The starting design was a 70-residue minibinder that laid two helices against a bacterial CoA binding domain containing protein.

Target: MNEKETISYIINTSKNIAIFALSPDKTKASYRVAEFLQRKNYKIFPIYPKEEFILNEKVYRNLDQIEEKIDTLILFRKGEVALEILPKLVEKNIKNLWLQLGISNETAKEECKKLDINFIQNRCIMLEYPHFKTKEK

Starting binder: NVTVADIIAFLRQRRRELRAIARELRRHARAGNPELAQFVADQGRERREEARADFRELMRRYRESLAANQ

Modelled complex:
């Protein structure tokens, strides 16, 4: 799939979305994007080192603590983390990795291709949503 | 330990990322979408703040590497 097809696939098929470094600060992009996704009926799984709840969802410290199947991980940290987290994505059978705007890692991109993980970088899912979300019949 | 090559790679990667945000900002500004352009600009500010913090930590580790050359 090309990038546009991958964006469309992730937006239209994801249900459970883990958000890495989801800040509890309402002025941060991670919070605003997560709030947007929640309003669009995605189930959000915040990953953050503090807080018990963010956006009325339980906060997890890492992916291992999430028992539910995760469709997509959204990353709000430096791109080096994308490469580091790939073994865990494979272990948990997470098929979509989305690096937010201003975050990229070309090595992680190539590794995701080998691992059959759909990979988007340097895009804001909130900004792409209205252009790619299909209407239901 | 942190090397000069690690520092150069860090700076090149951050420059690449910030250039990508600048391109998105210009795209939305040219399209006449000032609210979206502001949102992109805010994300750029957040990324710069994080990059500065990460750079301070990287340089701290680099100085420790120099002191530990025994």
């Amino acid at each position: 799939m090309n990038e546009k097809e991958t964006i469309s696939y992730i937006i239209n098929t994801s249900k459970n979305i883990a958000i890495f470094a989801l800040s509890p600060d309402k002025t941060k992009a991670s919070y605003r994007v997560a709030e947007f996704l929640q309003r669009k009926n995605y189930k959000i799984f915040p990953i953050y080192p503090k807080e018990e709840f963010i956006l009325n969802e339980k906060v997890y410290r890492n992916l291992d603590q999430i028992e539910e199947k995760i469709d997509t991980l959204i990353l709000f940290r430096k791109g080096e983390v994308a490469l580091e987290i790939l073994p865990k994505l494979v272990e948990k059978n997470i098929k979509n990795l989305w690096l937010q705007l201003g975050i990229s890692n070309e090595t992680a991109k190539e590794e995701c291709k080998k691992l059959d993980i759909n990979f988007i970088q340097n895009r804001c899912i909130m900004l792409e949503y209205p252009h790619f979300k299909t209407k239901e019949k | 330990n942190v090397t000069v090559a690690d520092i150069i790679a860090f700076l090149r990667q951050r420059r690449r990322e910030l250039r990508a945000i600048a391109r998105e900002l210009r795209r939305h500004a040219r399209a006449g979408n000032p609210e979206l352009a502001q949102f992109v600009a805010d994300q750029g500010r957040e990324r710069r703040e994080e990059a500065r913090a990460d750079f301070r930590e990287l340089m701290r580790r680099y100085r420790e590497s120099l002191a530990a050359n025994q």

Helix 1 ran along the target's L101–S104 loop. Helix 2 set binder F39 against target R32, C124, M126 and L127, while its acidic residues paired with target R32 and R77. Every structure and binding outcome described here was computed, not measured. Each mutant was built on, and compared with, the best design so far, called the incumbent.

## Mutant 1: F39Y+E46S

Binder F39 lay in the patch around target M126, and E46 rested on target K28 and A29, hydrogen-bonding to the A29 backbone. The mutant was predicted to bind far worse. No reliable pose emerged, and either the added hydroxyl or the shortened side chain could have been responsible.

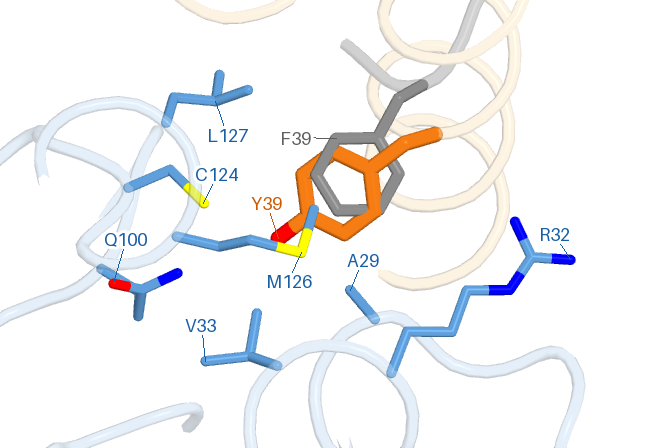
F39Y near target R32, M126 and L127, with the old side chain gray, the new one orange and target residues blue. Each close-up shows one of several predicted models, with close polar atoms joined by dashes; the text goes by what most predictions agree on, which may be fewer bonds.

## Mutant 2: E17R+E50R

Binder E17 touched target G102 and I103 and hydrogen-bonded to the S104 backbone, while E50 formed a salt bridge with target R77. Predicted binding was much worse. The binder had no convincing placement, perhaps partly because R50 would repel target R77.

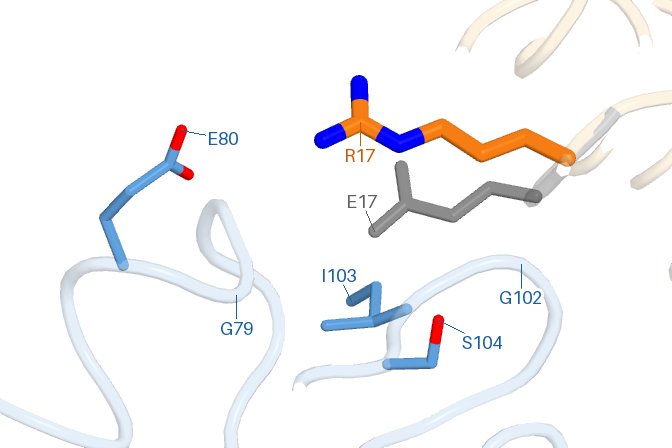
E17R beside target G102, I103 and S104.

## Mutant 3: F39Y+E50Q

These substitutions altered the binder's ring against target M126 and its acid against target R77. This pair, too, was predicted to bind far worse, with no dependable pose. Sharing F39Y with mutant 1 made the hydroxyl a suspect, though it was never tested alone.

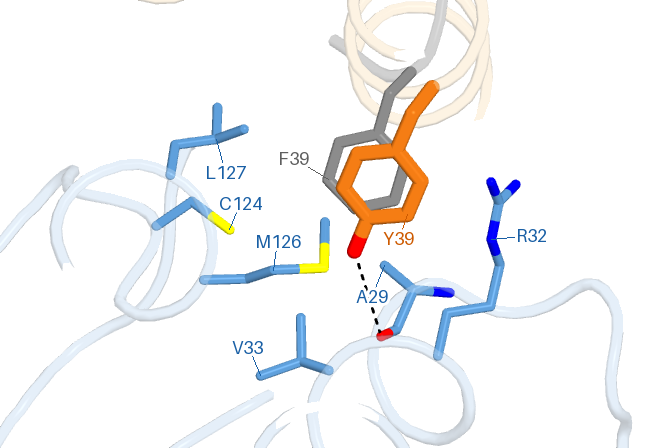
F39Y among target A29, R32, C124, M126 and L127.

## Mutant 4: E50M

Binder E50, paired with target R77, was replaced on its own. Predicted binding was essentially unchanged, and the starting design remained the incumbent. M50 only grazed target R77, K78 and I103, and binder D54 also lost its bridge to R77. New contacts, including a hydrogen bond from binder R47 to the target L101 backbone, may have compensated.

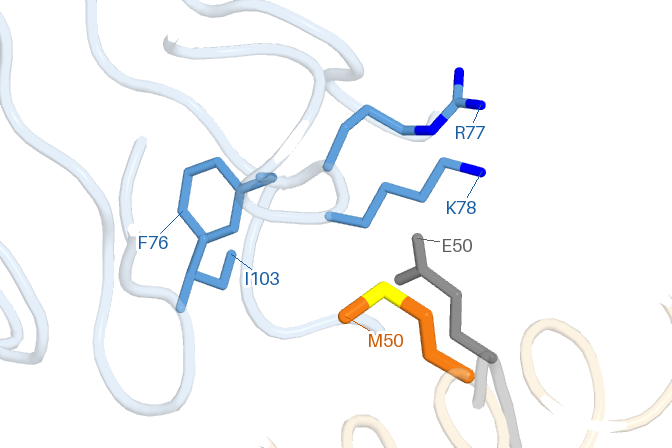
E50M near target R77, K78 and I103.

## Mutant 5: E24R+Q43I

Binder E24 touched target L101 and paired with R123, while binder Q43 lay against target A29 and L101. The mutant was predicted to bind better and became the incumbent. R24 kept the L101 contact and bridged to target E128, despite sitting near the positive R123. I43 rested on L101, plausibly a better partner for a leucine than polar glutamine, but neither substitution was isolated.

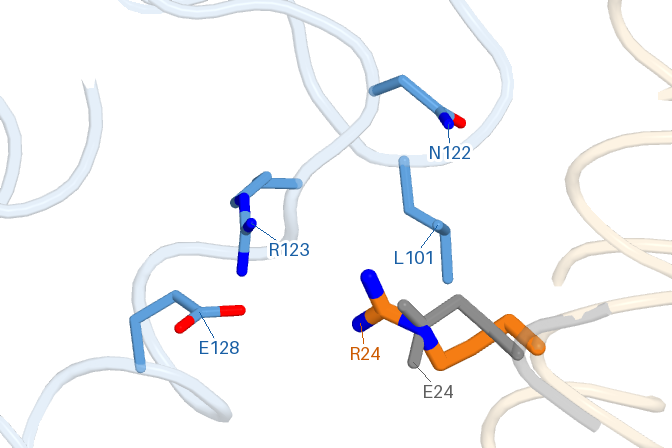
E24R near target L101, R123 and E128.

## Mutant 6: E17L

Binder E17 lay along target G102 and I103, bonded to the S104 backbone. With leucine there, the design was predicted to bind worse. L17 retained only the G102 contact, suggesting that this stretch of loop preferred a side chain able to hydrogen-bond.

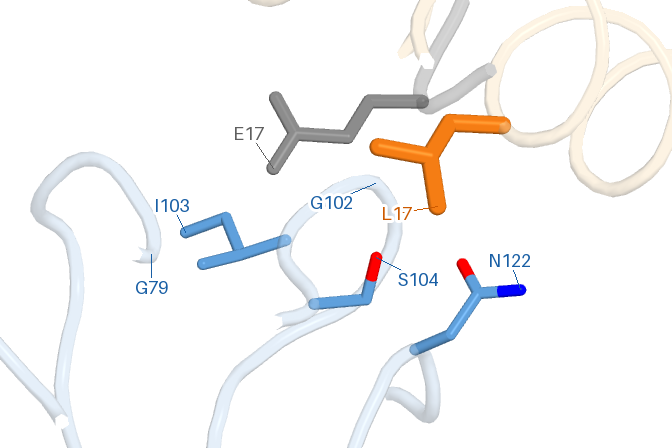
E17L beside target G102, I103 and S104.

## Mutant 7: Q13Y+R47N

Binder Q13 hydrogen-bonded to target S104, while R47 only brushed target R77, K78, G102 and I103. The prediction was for far worse binding. Y13 leaned on S104 without hydrogen bonds, and N47 scarcely reached G102. A looser hold on the loop was a possible cause, though the two effects could not be separated.

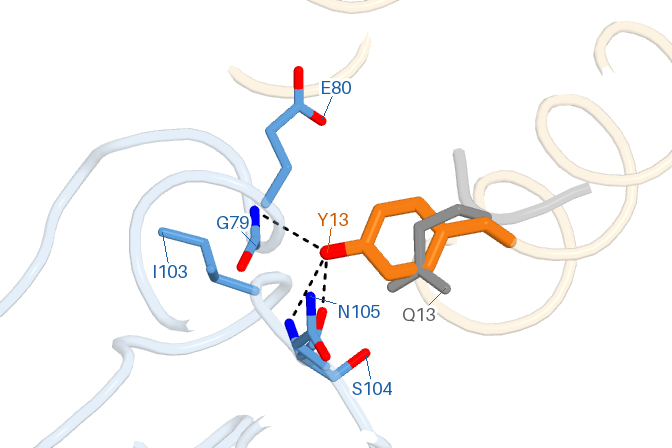
Q13Y near target E80, S104 and N105.

## Mutant 8: E17N+E46W

Both binder glutamates hydrogen-bonded to target backbone, E17 at S104 and E46 at A29. Replacing them made predicted binding far worse, and no trustworthy pose was found. Asparagine may have been too short, or tryptophan too bulky, to preserve the fit.

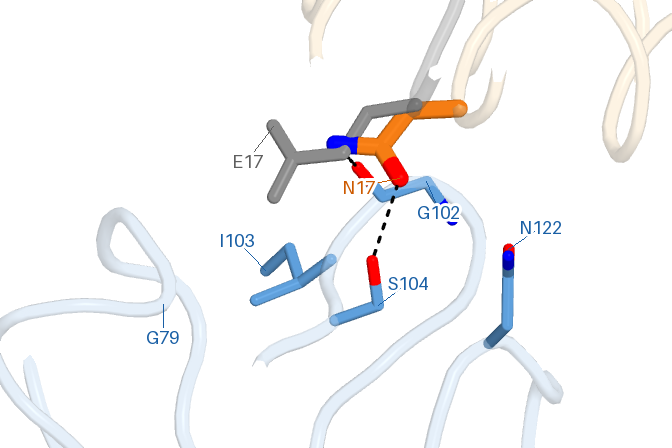
E17N beside target G102, I103 and S104.

## Mutant 9: E17R+F39L

Binder E17 held the target's G102–S104 stretch, and F39 spanned target A29, R32, C124, M126 and L127. The mutant was predicted to bind worse. R17 made only glancing contact with S104, and L39 lost C124 and L127. Either loss could have outweighed the new contacts of binder H28 and L36 with target L127.

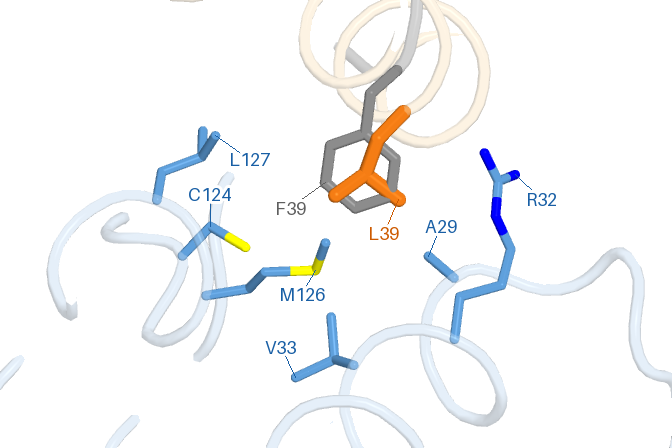
F39L among target A29, R32, C124, M126 and L127.

## Mutant 10: Q13R

Binder Q13 hydrogen-bonded to both the backbone and side chain of target S104. Arginine was predicted to bind about equally well, so the incumbent stayed. R13 formed a salt bridge with target E80 as binder R14 lost its own, and the gains and losses apparently balanced.

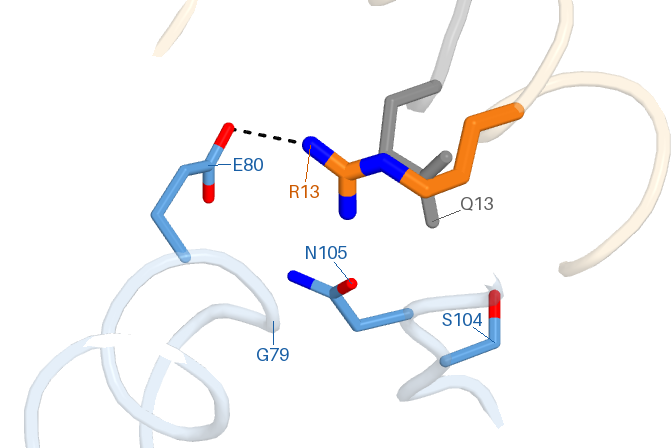
Q13R near target E80 and S104.

## Mutant 11: R14F+F39L

Binder R14 paired with target E80, and F39 occupied the patch around target M126. Predicted binding came out worse. F14 found no lasting partner, and L39 touched only target A29 and M126. As in mutant 9, leucine covered less of the patch, a plausible cost alongside the lost salt bridge.

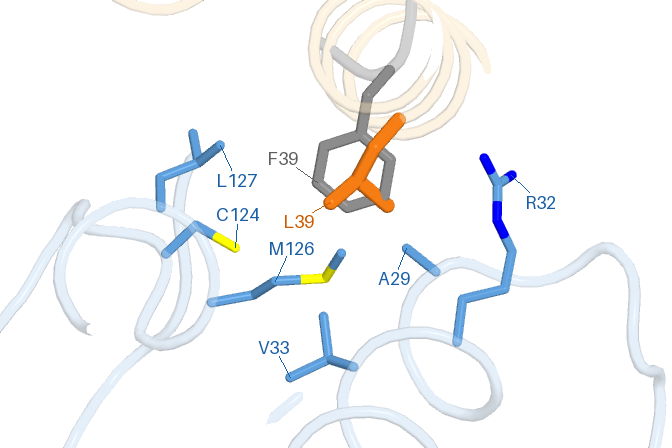
F39L with target A29, R32, M126 and L127.

## Mutant 12: V40E+E46S

Binder V40 touched target L101, and E46 held target K28 and A29. The mutant was predicted to bind far worse and could not be placed with confidence. A charge beside the nonpolar L101, or loss of the bond to the A29 backbone, could have explained this.

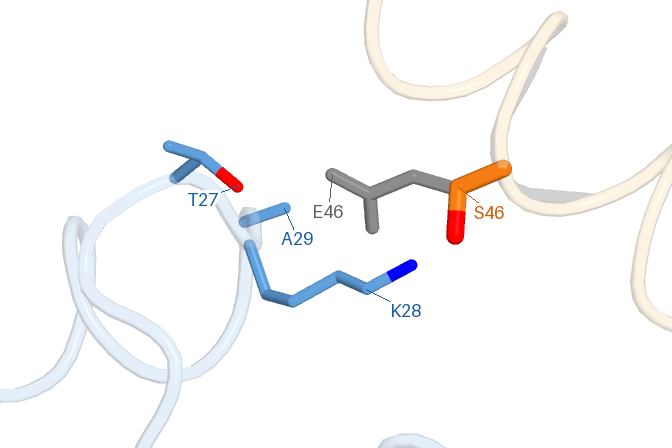
E46S near target T27, K28 and A29, with the mutant laid onto the earlier design's pose.

## Mutant 13: E17H+R30E

Binder E17 contacted target G102, I103 and the S104 backbone, whereas R30 had no stable target contact. Better binding was predicted, and both substitutions passed into the new incumbent. H17 lay against all three loop residues and hydrogen-bonded to S104 and the G102 backbone, while binder R47 gained a bond to the target L101 backbone. Histidine's compact ring, able to donate and accept hydrogen bonds, probably suited the loop, although R30E may also have contributed.

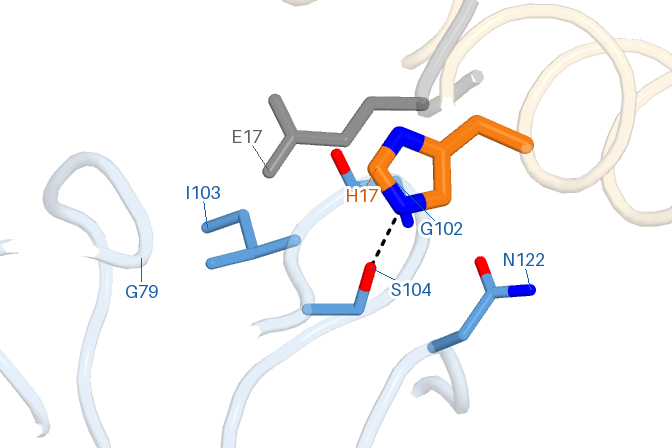
E17H beside target G102, I103 and S104.

## Mutant 14: H17Y+I43L

Binder H17 was bonded to target G102 and S104, and I43 rested on target L101. This combination was predicted to bind far worse, leaving no credible pose. Tyrosine may have been too long for histidine's site, or leucine's different branching may have disturbed the fit at L101.

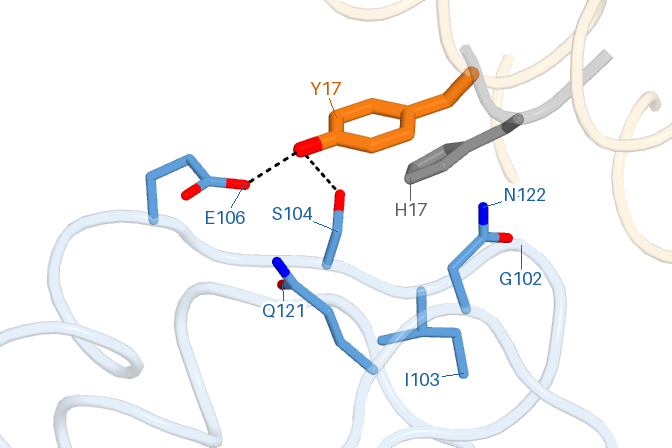
H17Y near target G102, I103, S104 and N122.

## Mutant 15: R24E

Binder R24 touched target L101 and bridged to E128, close to the like charge of R123. Restoring glutamate gave a design predicted to bind better, which became the incumbent. E24 and binder H28 now both rested on target L127. That packing, or relief from R123, may have helped, but E24 sat near the negative E128, so charge pairing alone did not explain the gain.

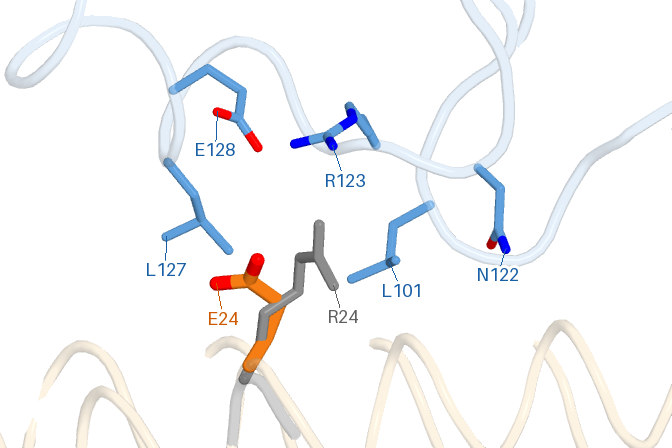
R24E near target L101, R123, L127 and E128.

## Mutant 16: H17W+H28W

Binder H17 held the target's G102–S104 stretch, and H28 touched target L127. With two tryptophans, predicted binding was far worse. W28 still met L127, but W17 touched only G102, without hydrogen bonds, and binder R47 lost its bond to the target L101 backbone. This suggested excess bulk at position 17, without clearing W28.

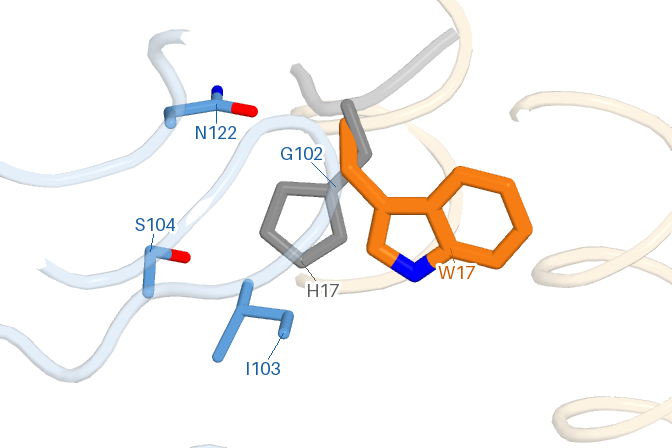
H17W beside target G102, I103 and S104.

## The resulting design

The best design overall was mutant 15, which differed from the start by E17H+R30E+Q43I. It was predicted to bind far better than the starting design, with a confidently modelled interface.

Final binder: NVTVADIIAFLRQRRRHLRAIARELRRHAEAGNPELAQFVADIGRERREEARADFRELMRRYRESLAANQ

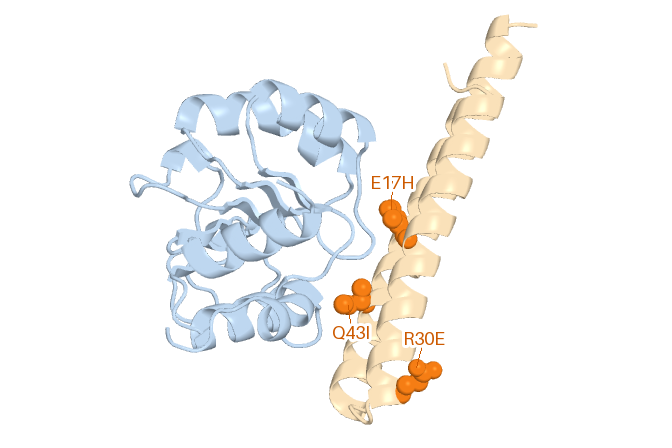
The whole final complex, with the target pale blue, the binder pale orange and side chains that differ from the start as orange spheres.

## What the target wanted

The predictions favored a binder that combined hydrogen bonds and close packing along the target's L101–S104 loop. The best design had a compact polar histidine at binder position 17, nonpolar I21 and I43 against target L101, and the long R47 reaching that residue's backbone. Leucine at 17 was predicted to bind worse, as were all mutants with arginine, asparagine, tyrosine or tryptophan there, though each of those carried a second substitution.

Along helix 2, the predictions favored keeping phenylalanine at 39 against target C124, M126 and L127, and glutamate at 46 against the A29 backbone, while binder D42, never varied, paired with target R32. Salt bridges were otherwise an uncertain guide: binder position 50 tolerated methionine, and position 24 ultimately did better as glutamate without a bridge. On the evidence of paired substitutions, the changes to avoid were large rings at binder position 17, replacement of F39 or E46, and possibly a charge at 40.